Designing a nanobody against methyltransferase type 11

The starting design is a 125-residue nanobody modelled against methyltransferase type 11, or possibly a single domain of it. Nothing here is measured experimentally: all structures and binding effects are computational predictions.

Target: MVEIFKTDISTEKEAKKVKRKLENLFPDYKINFDLEDCDNILRLENNYIDISLVISVLTEHKIEWLGD

Starting nanobody: DVQLVESGGGLVQPGGSLRLSCAASGRTSSILITGWFRQAPGKAREFVVAITDAGVILDAVSLEGRFTISRDNAKNTVYLQINSLRPEDTAVYYCASILRGGIMDPKDADTYHYWGQGTLVTVSS

This is the structural model for those sequences.
Amino acid sequence: MVEIFKTDISTEKEAKKVKRKLENLFPDYKINFDLEDCDNILRLENNYIDISLVISVLTEHKIEWLGD
Amino acid sequence: DVQLVESGGGLVQPGGSLRLSCAASGRTSSILITGWFRQAPGKAREFVVAITDAGVILDAVSLEGRFTISRDNAKNTVYLQINSLRPEDTAVYYCASILRGGIMDPKDADTYHYWGQGTLVTVSS
């Protein structure tokens, strides 16, 4: 399962900070930022992804979940 | 095409409790986040707390545990339990929703798609 978020996280410093928070909560997730994309993409990969908990980590940011 | 109706506001004494309700109708399956905001006279609207459709609480650190949010999916209703009421809790309380597929910032009122009319909570001194 892969989930994609558009984010307002535009710097590598903030992306690293958020990635560490997500890795601590979800040690089995593959977590990647694509800051070369104008939408500052956050990509999560795992067998199961808890969207509600991911949103709870990202409450300081504007995000758009591209899943359905 | 989502309608939200708050209820349960009123006049209470300090230390009292109220339970506010936010009843949703229309396209309720599209709701991802339901949030509570409050606006005191002469002040900006303030985020209180939110809950996802799966029941994950999106909390504000400054609530001191006095506010408890819950949901009843069978009734399409979100509740805000307010305990140990203080005069500074006097405000109009609004519920609001963010739909799936939208921009989400639970603390930012501007990202919420639908709003209720508000219910007044007055805490007497």

Residues are numbered sequentially along each chain, not by an antibody scheme. The nanobody's CDR1 and CDR2 loops rest on a target helix: L32 meets I55, T52 hydrogen-bonds to S52, V56 covers S52 and L53, and L58 lies against I55 and S56.

CDR3 reaches the adjoining target loop and strand. Its M104 packs against I55, I63 and W65 and forms a backbone hydrogen bond with I63. Nearby, its I103 touches K62 and E64, D105 touches K62, and P106 touches T59, while K107 and D108 form salt bridges with the target's E60 and K62, respectively.

Every mutation is in the nanobody. Each variant is built on and compared with the reference, the best design so far.

1. Problem: What does V56F, in CDR2, do to the starting design? Solution: It brings a predicted loss. Valine sits against the target's S52 and L53, whereas the phenylalanine variant cannot be placed with confidence. This spot on the helix may suit a compact side chain better than an aromatic ring.

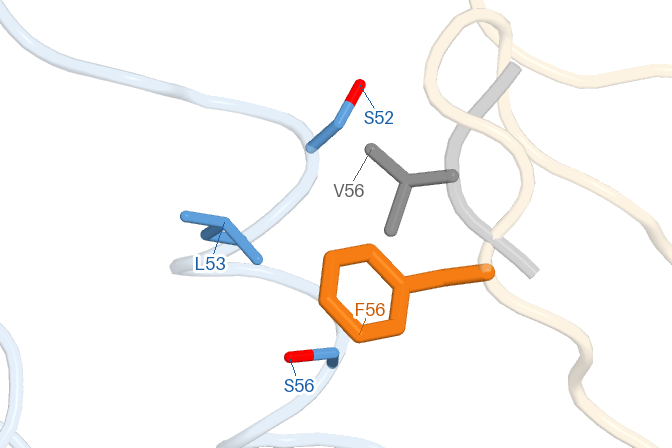
V56F beside target S52, L53 and S56, with the old side chain gray, the new one orange and the target's residues blue. Throughout, dashed lines are the polar contacts of just the one model drawn; a bond that most other predictions lack is treated as absent in the text.

2. Problem: How does G101T, in CDR3, fare? Solution: The prediction is a loss. Glycine only grazes the target's E64 and W65, and threonine leaves the binding mode uncertain. The loop may rely on backbone angles that glycine adopts easily and a branched residue resists.

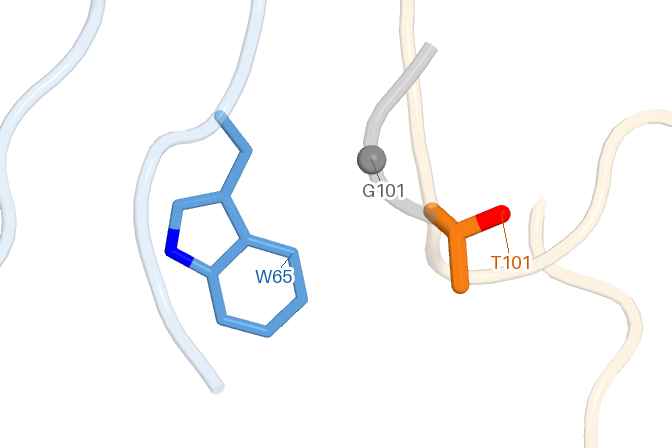
G101T near target W65.

3. Problem: What follows from V56Q, in CDR2? Solution: A large predicted loss follows. No reliable arrangement replaces valine's packing against the target's S52 and L53. Glutamine is longer and polar, so together with the phenylalanine result this suggests a preference for a small hydrophobic group.

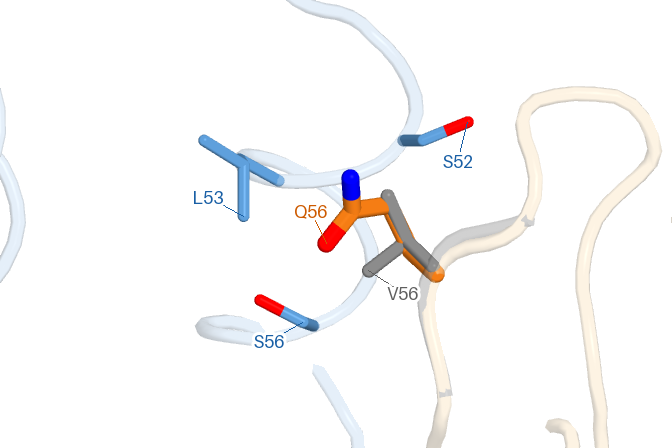
V56Q, laid onto the earlier design's pose, with target S52, L53 and S56.

4. Problem: What is the effect of T52L, in CDR2? Solution: This variant shows a predicted loss. Threonine both touches and hydrogen-bonds to the target's S52; with leucine, the model is unsure where the nanobody sits. The missing hydroxyl and the added bulk are both plausible causes.

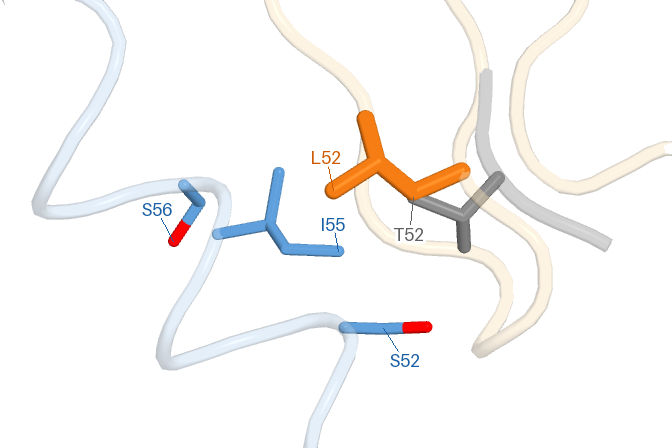
T52L, superimposed on the earlier design's pose, with target S52, I55 and S56.

5. Problem: Where does G102H, in CDR3, leave the design? Solution: It falls behind, with a predicted loss. Glycine skims the target strand at I63, E64 and W65, and histidine yields no trustworthy complex. A side chain here may crowd the strand or distort the nanobody's loop.

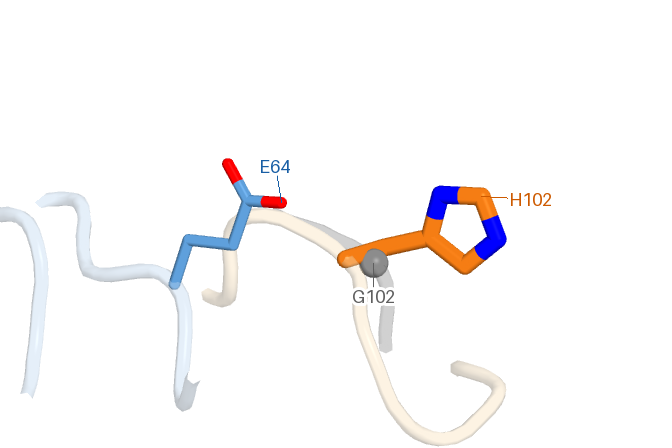
G102H, overlaid on the earlier design's pose, near target E64.

6. Problem: How does S30R, in CDR1, compare? Solution: It gives a predicted gain and becomes the reference. Neither serine nor arginine touches the target consistently, and the nanobody's M104 stops packing against target W65. The contacts do not explain the improvement.

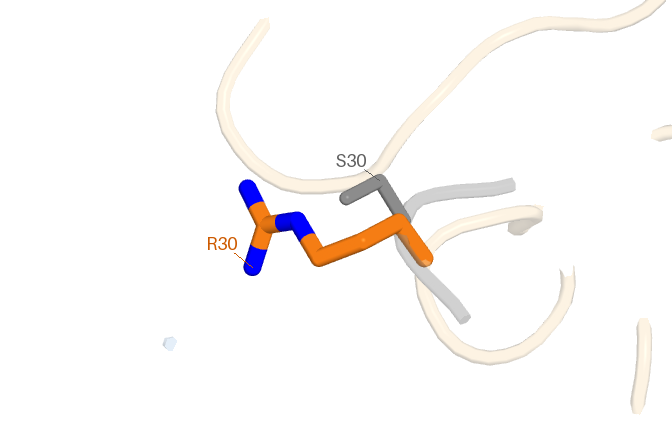
S30R, with no target residue close enough to be drawn.

7. Problem: With S30R in place, what does R100F do in CDR3? Solution: The predicted loss is large. Arginine just brushes the target's W65, and although phenylalanine could in principle stack with tryptophan, no dependable pose emerges. Arginine's charge or reach may support the loop in ways its faint contact does not reveal.

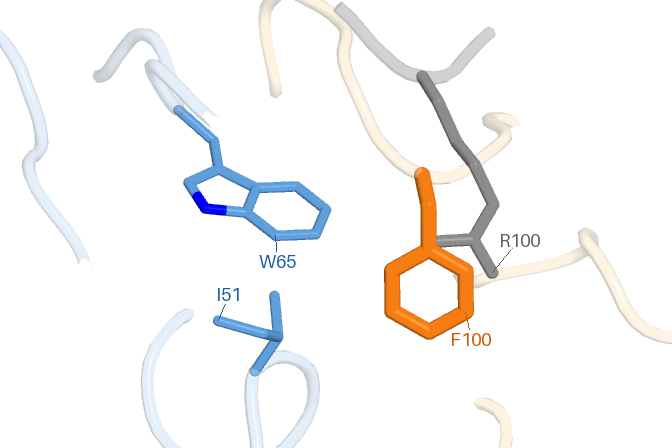
R100F with target I51 and W65.

8. Problem: What comes of G102D, in CDR3? Solution: The result is a large predicted loss. Glycine's light touch on the target's I63, E64 and W65 gives way to an unresolved interface. Both replacements tried here suggest that glycine's smallness or flexibility matters, and aspartate may also repel target E64.

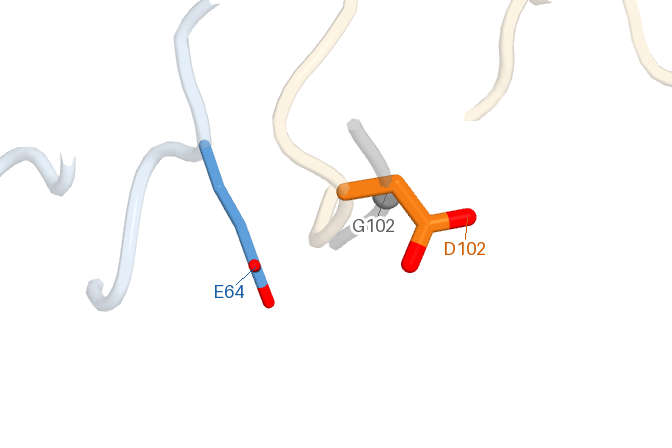
G102D, placed on the earlier design's pose, near target E64.

9. Problem: How does the design respond to P106F, in CDR3? Solution: It takes a large predicted loss. In the reference, proline makes only marginal contact with the target's T59, and with phenylalanine the placement becomes doubtful. Proline restricts the backbone, so its value may lie in shaping CDR3.

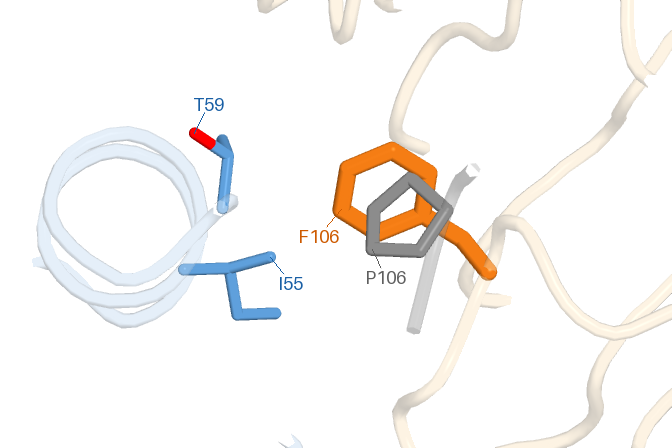
P106F beside target I55 and T59.

10. Problem: What happens with D108F, in CDR3? Solution: A large loss is predicted. Aspartate forms a salt bridge with the target's K62, which phenylalanine cannot do, and the variant finds no convincing fit. That charge pair probably helps anchor the loop.

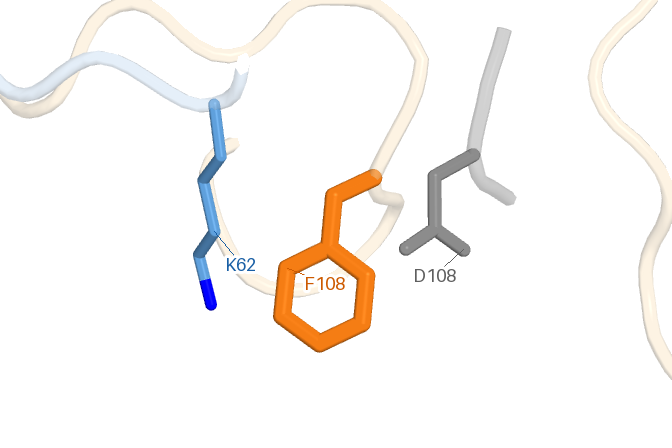
D108F next to target K62.

11. Problem: What difference does T111I, in CDR3, make? Solution: It amounts to a predicted loss. Threonine grazes the target's K62, while isoleucine has no lasting contact. Elsewhere the nanobody's L32 gains packing against target W65, and G102 gains a backbone hydrogen bond to it. However, the nanobody's L58 lets go of target T59, and I103 and D105 let go of target K62. The hold on the target loop may be worth more than these additions.

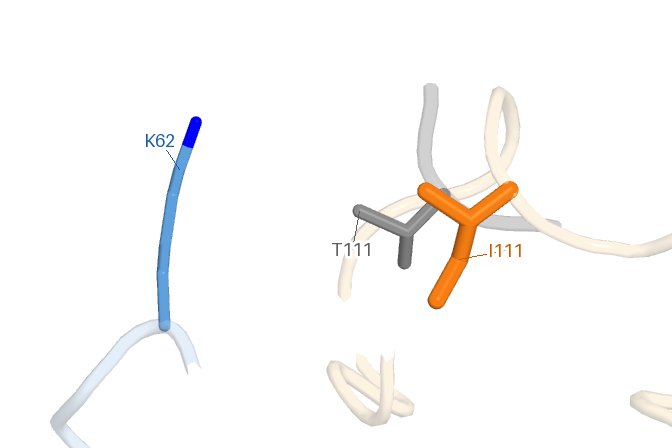
T111I near target K62.

12. Problem: How does M104I, in CDR3, turn out? Solution: The predicted gain is large, and the reference now carries S30R+M104I. Isoleucine keeps methionine's packing against the target's I55 and I63, along with the backbone hydrogen bond to I63. The nanobody's L32 also comes to rest on target W65. Isoleucine is less flexible and favors strand geometry, which may steady the same hydrophobic fit.

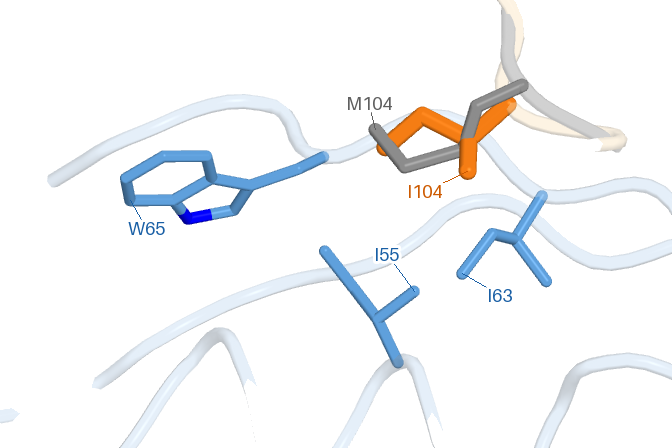
M104I with target I55, I63 and W65.

13. Problem: What does I33M, in CDR1, bring? Solution: It brings a large predicted loss. Both side chains have only glancing contact with the target's I55, but the nanobody's L58 no longer packs against that residue. Isoleucine may therefore help position other side chains over the helix.

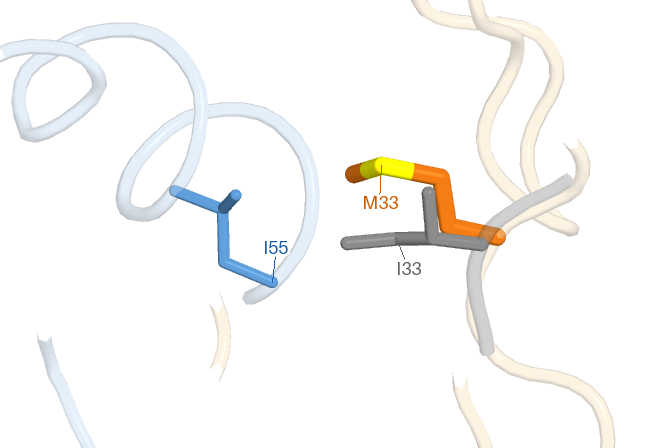
I33M near target I55.

14. Problem: What results from T52Y, in CDR2? Solution: The variant suffers a large predicted loss. Tyrosine gives up threonine's packing and hydrogen bond with the target's S52 and lies against I55, S56 and T59 instead. CDR2 rearranges: its D53 hydrogen-bonds to target S52, A54 meets target L53, and V56 moves from target S52 and L53 to S56. The nanobody's L32 also loses target W65. As with leucine, a larger residue seems to disturb the fit that threonine provides.

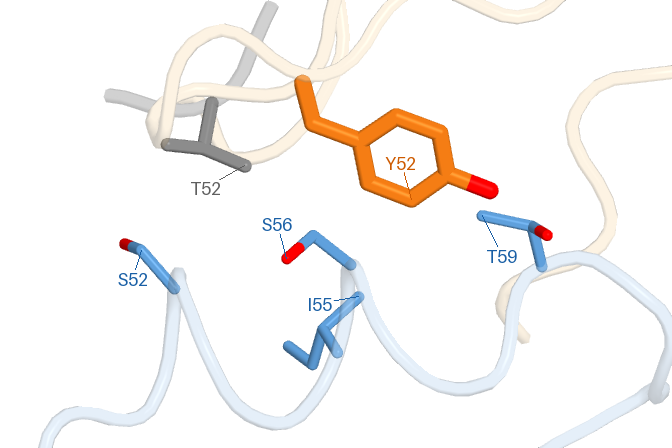
T52Y with target S52, I55, S56 and T59.

15. Problem: How does D105Y, in CDR3, perform? Solution: A predicted gain makes S30R+M104I+D105Y the reference. Aspartate touches only the target's K62, whereas tyrosine spreads across T59, E60, H61 and K62. Its broad ring appears to suit this loop, even though the nanobody's D59 now lies close to the similarly charged target E60.

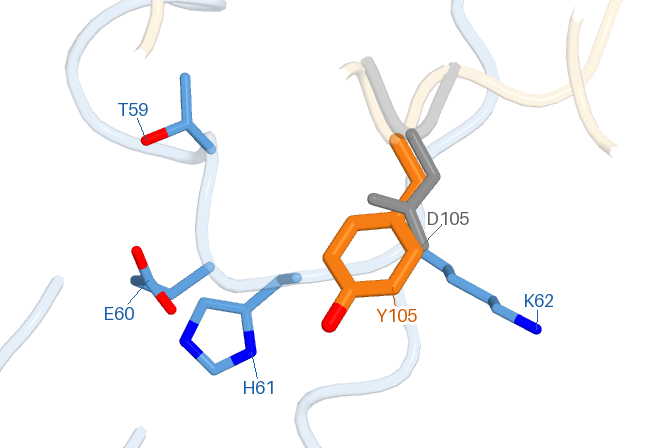
D105Y against target T59, E60, H61 and K62.

16. Problem: What is the outcome of I104R, in CDR3? Solution: The prediction shows a large loss. Isoleucine nestles against the target's I55 and I63 and pairs with the I63 backbone, but arginine leaves no credible binding mode. Methionine and isoleucine both sit here, so the likely difficulty is burying a charge among hydrophobic residues.

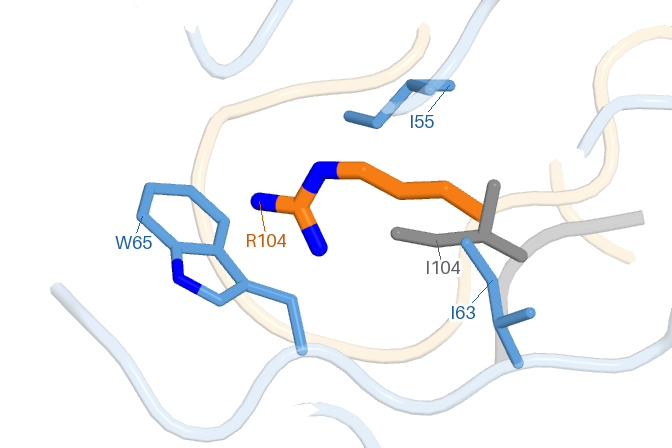
I104R with target I55, I63 and W65.

17. Problem: What does D59N, in CDR2, do? Solution: The prediction is essentially unchanged, and the reference stays. Aspartate touches and hydrogen-bonds to the target's T59 while sitting near negatively charged E60. Neutral asparagine keeps no steady contact, so relief from repulsion may roughly cancel the lost bond.

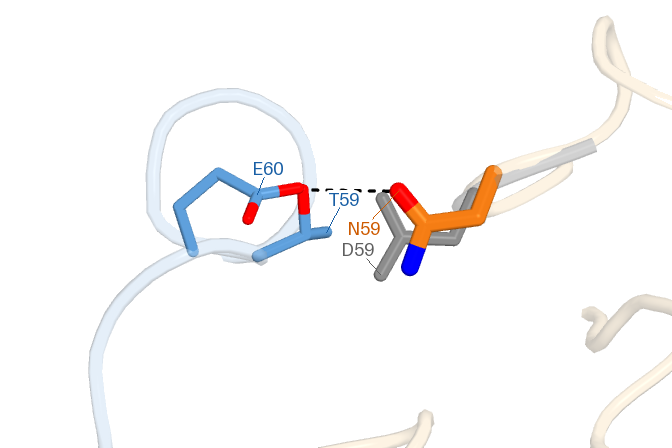
D59N beside target T59 and E60.

The best design overall is S30R+M104I+D105Y, with a large predicted gain over the start and a confidently modelled interface.

Final nanobody: DVQLVESGGGLVQPGGSLRLSCAASGRTSRILITGWFRQAPGKAREFVVAITDAGVILDAVSLEGRFTISRDNAKNTVYLQINSLRPEDTAVYYCASILRGGIIYPKDADTYHYWGQGTLVTVSS

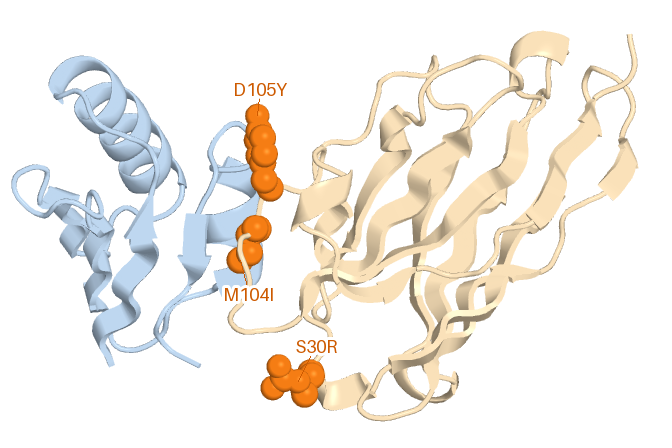
The final complex, with the target pale blue, the nanobody pale orange and the side chains that differ from the start as orange spheres.

Against this target, the predictions favor hydrophobic cover for I55 and its surroundings. Isoleucine is preferred at nanobody position 104, where it packs against target I55 and I63 and keeps the backbone bond to I63. The nanobody's L32 spans target I55 and W65, and L58 lies along target I55, S56 and T59. At target S52 and L53, compact residues do best: the nanobody's hydrogen-bonding T52 and hydrophobic V56.

On the target loop, the predictions favor a broad aromatic side chain, the nanobody's Y105, together with complementary charges: K107 for target E60 and D108 for target K62. Arginine at nanobody position 30 is favored for unclear reasons, while position 59 accepts either aspartate or asparagine.

In the nanobody, the predictions argue against larger side chains at 52 and 56, a positive charge at 104, and giving up the salt bridge at 108. They also favor keeping I33, R100, G101, G102, P106 and T111, which scarcely touch the target but may hold the binding loops in shape.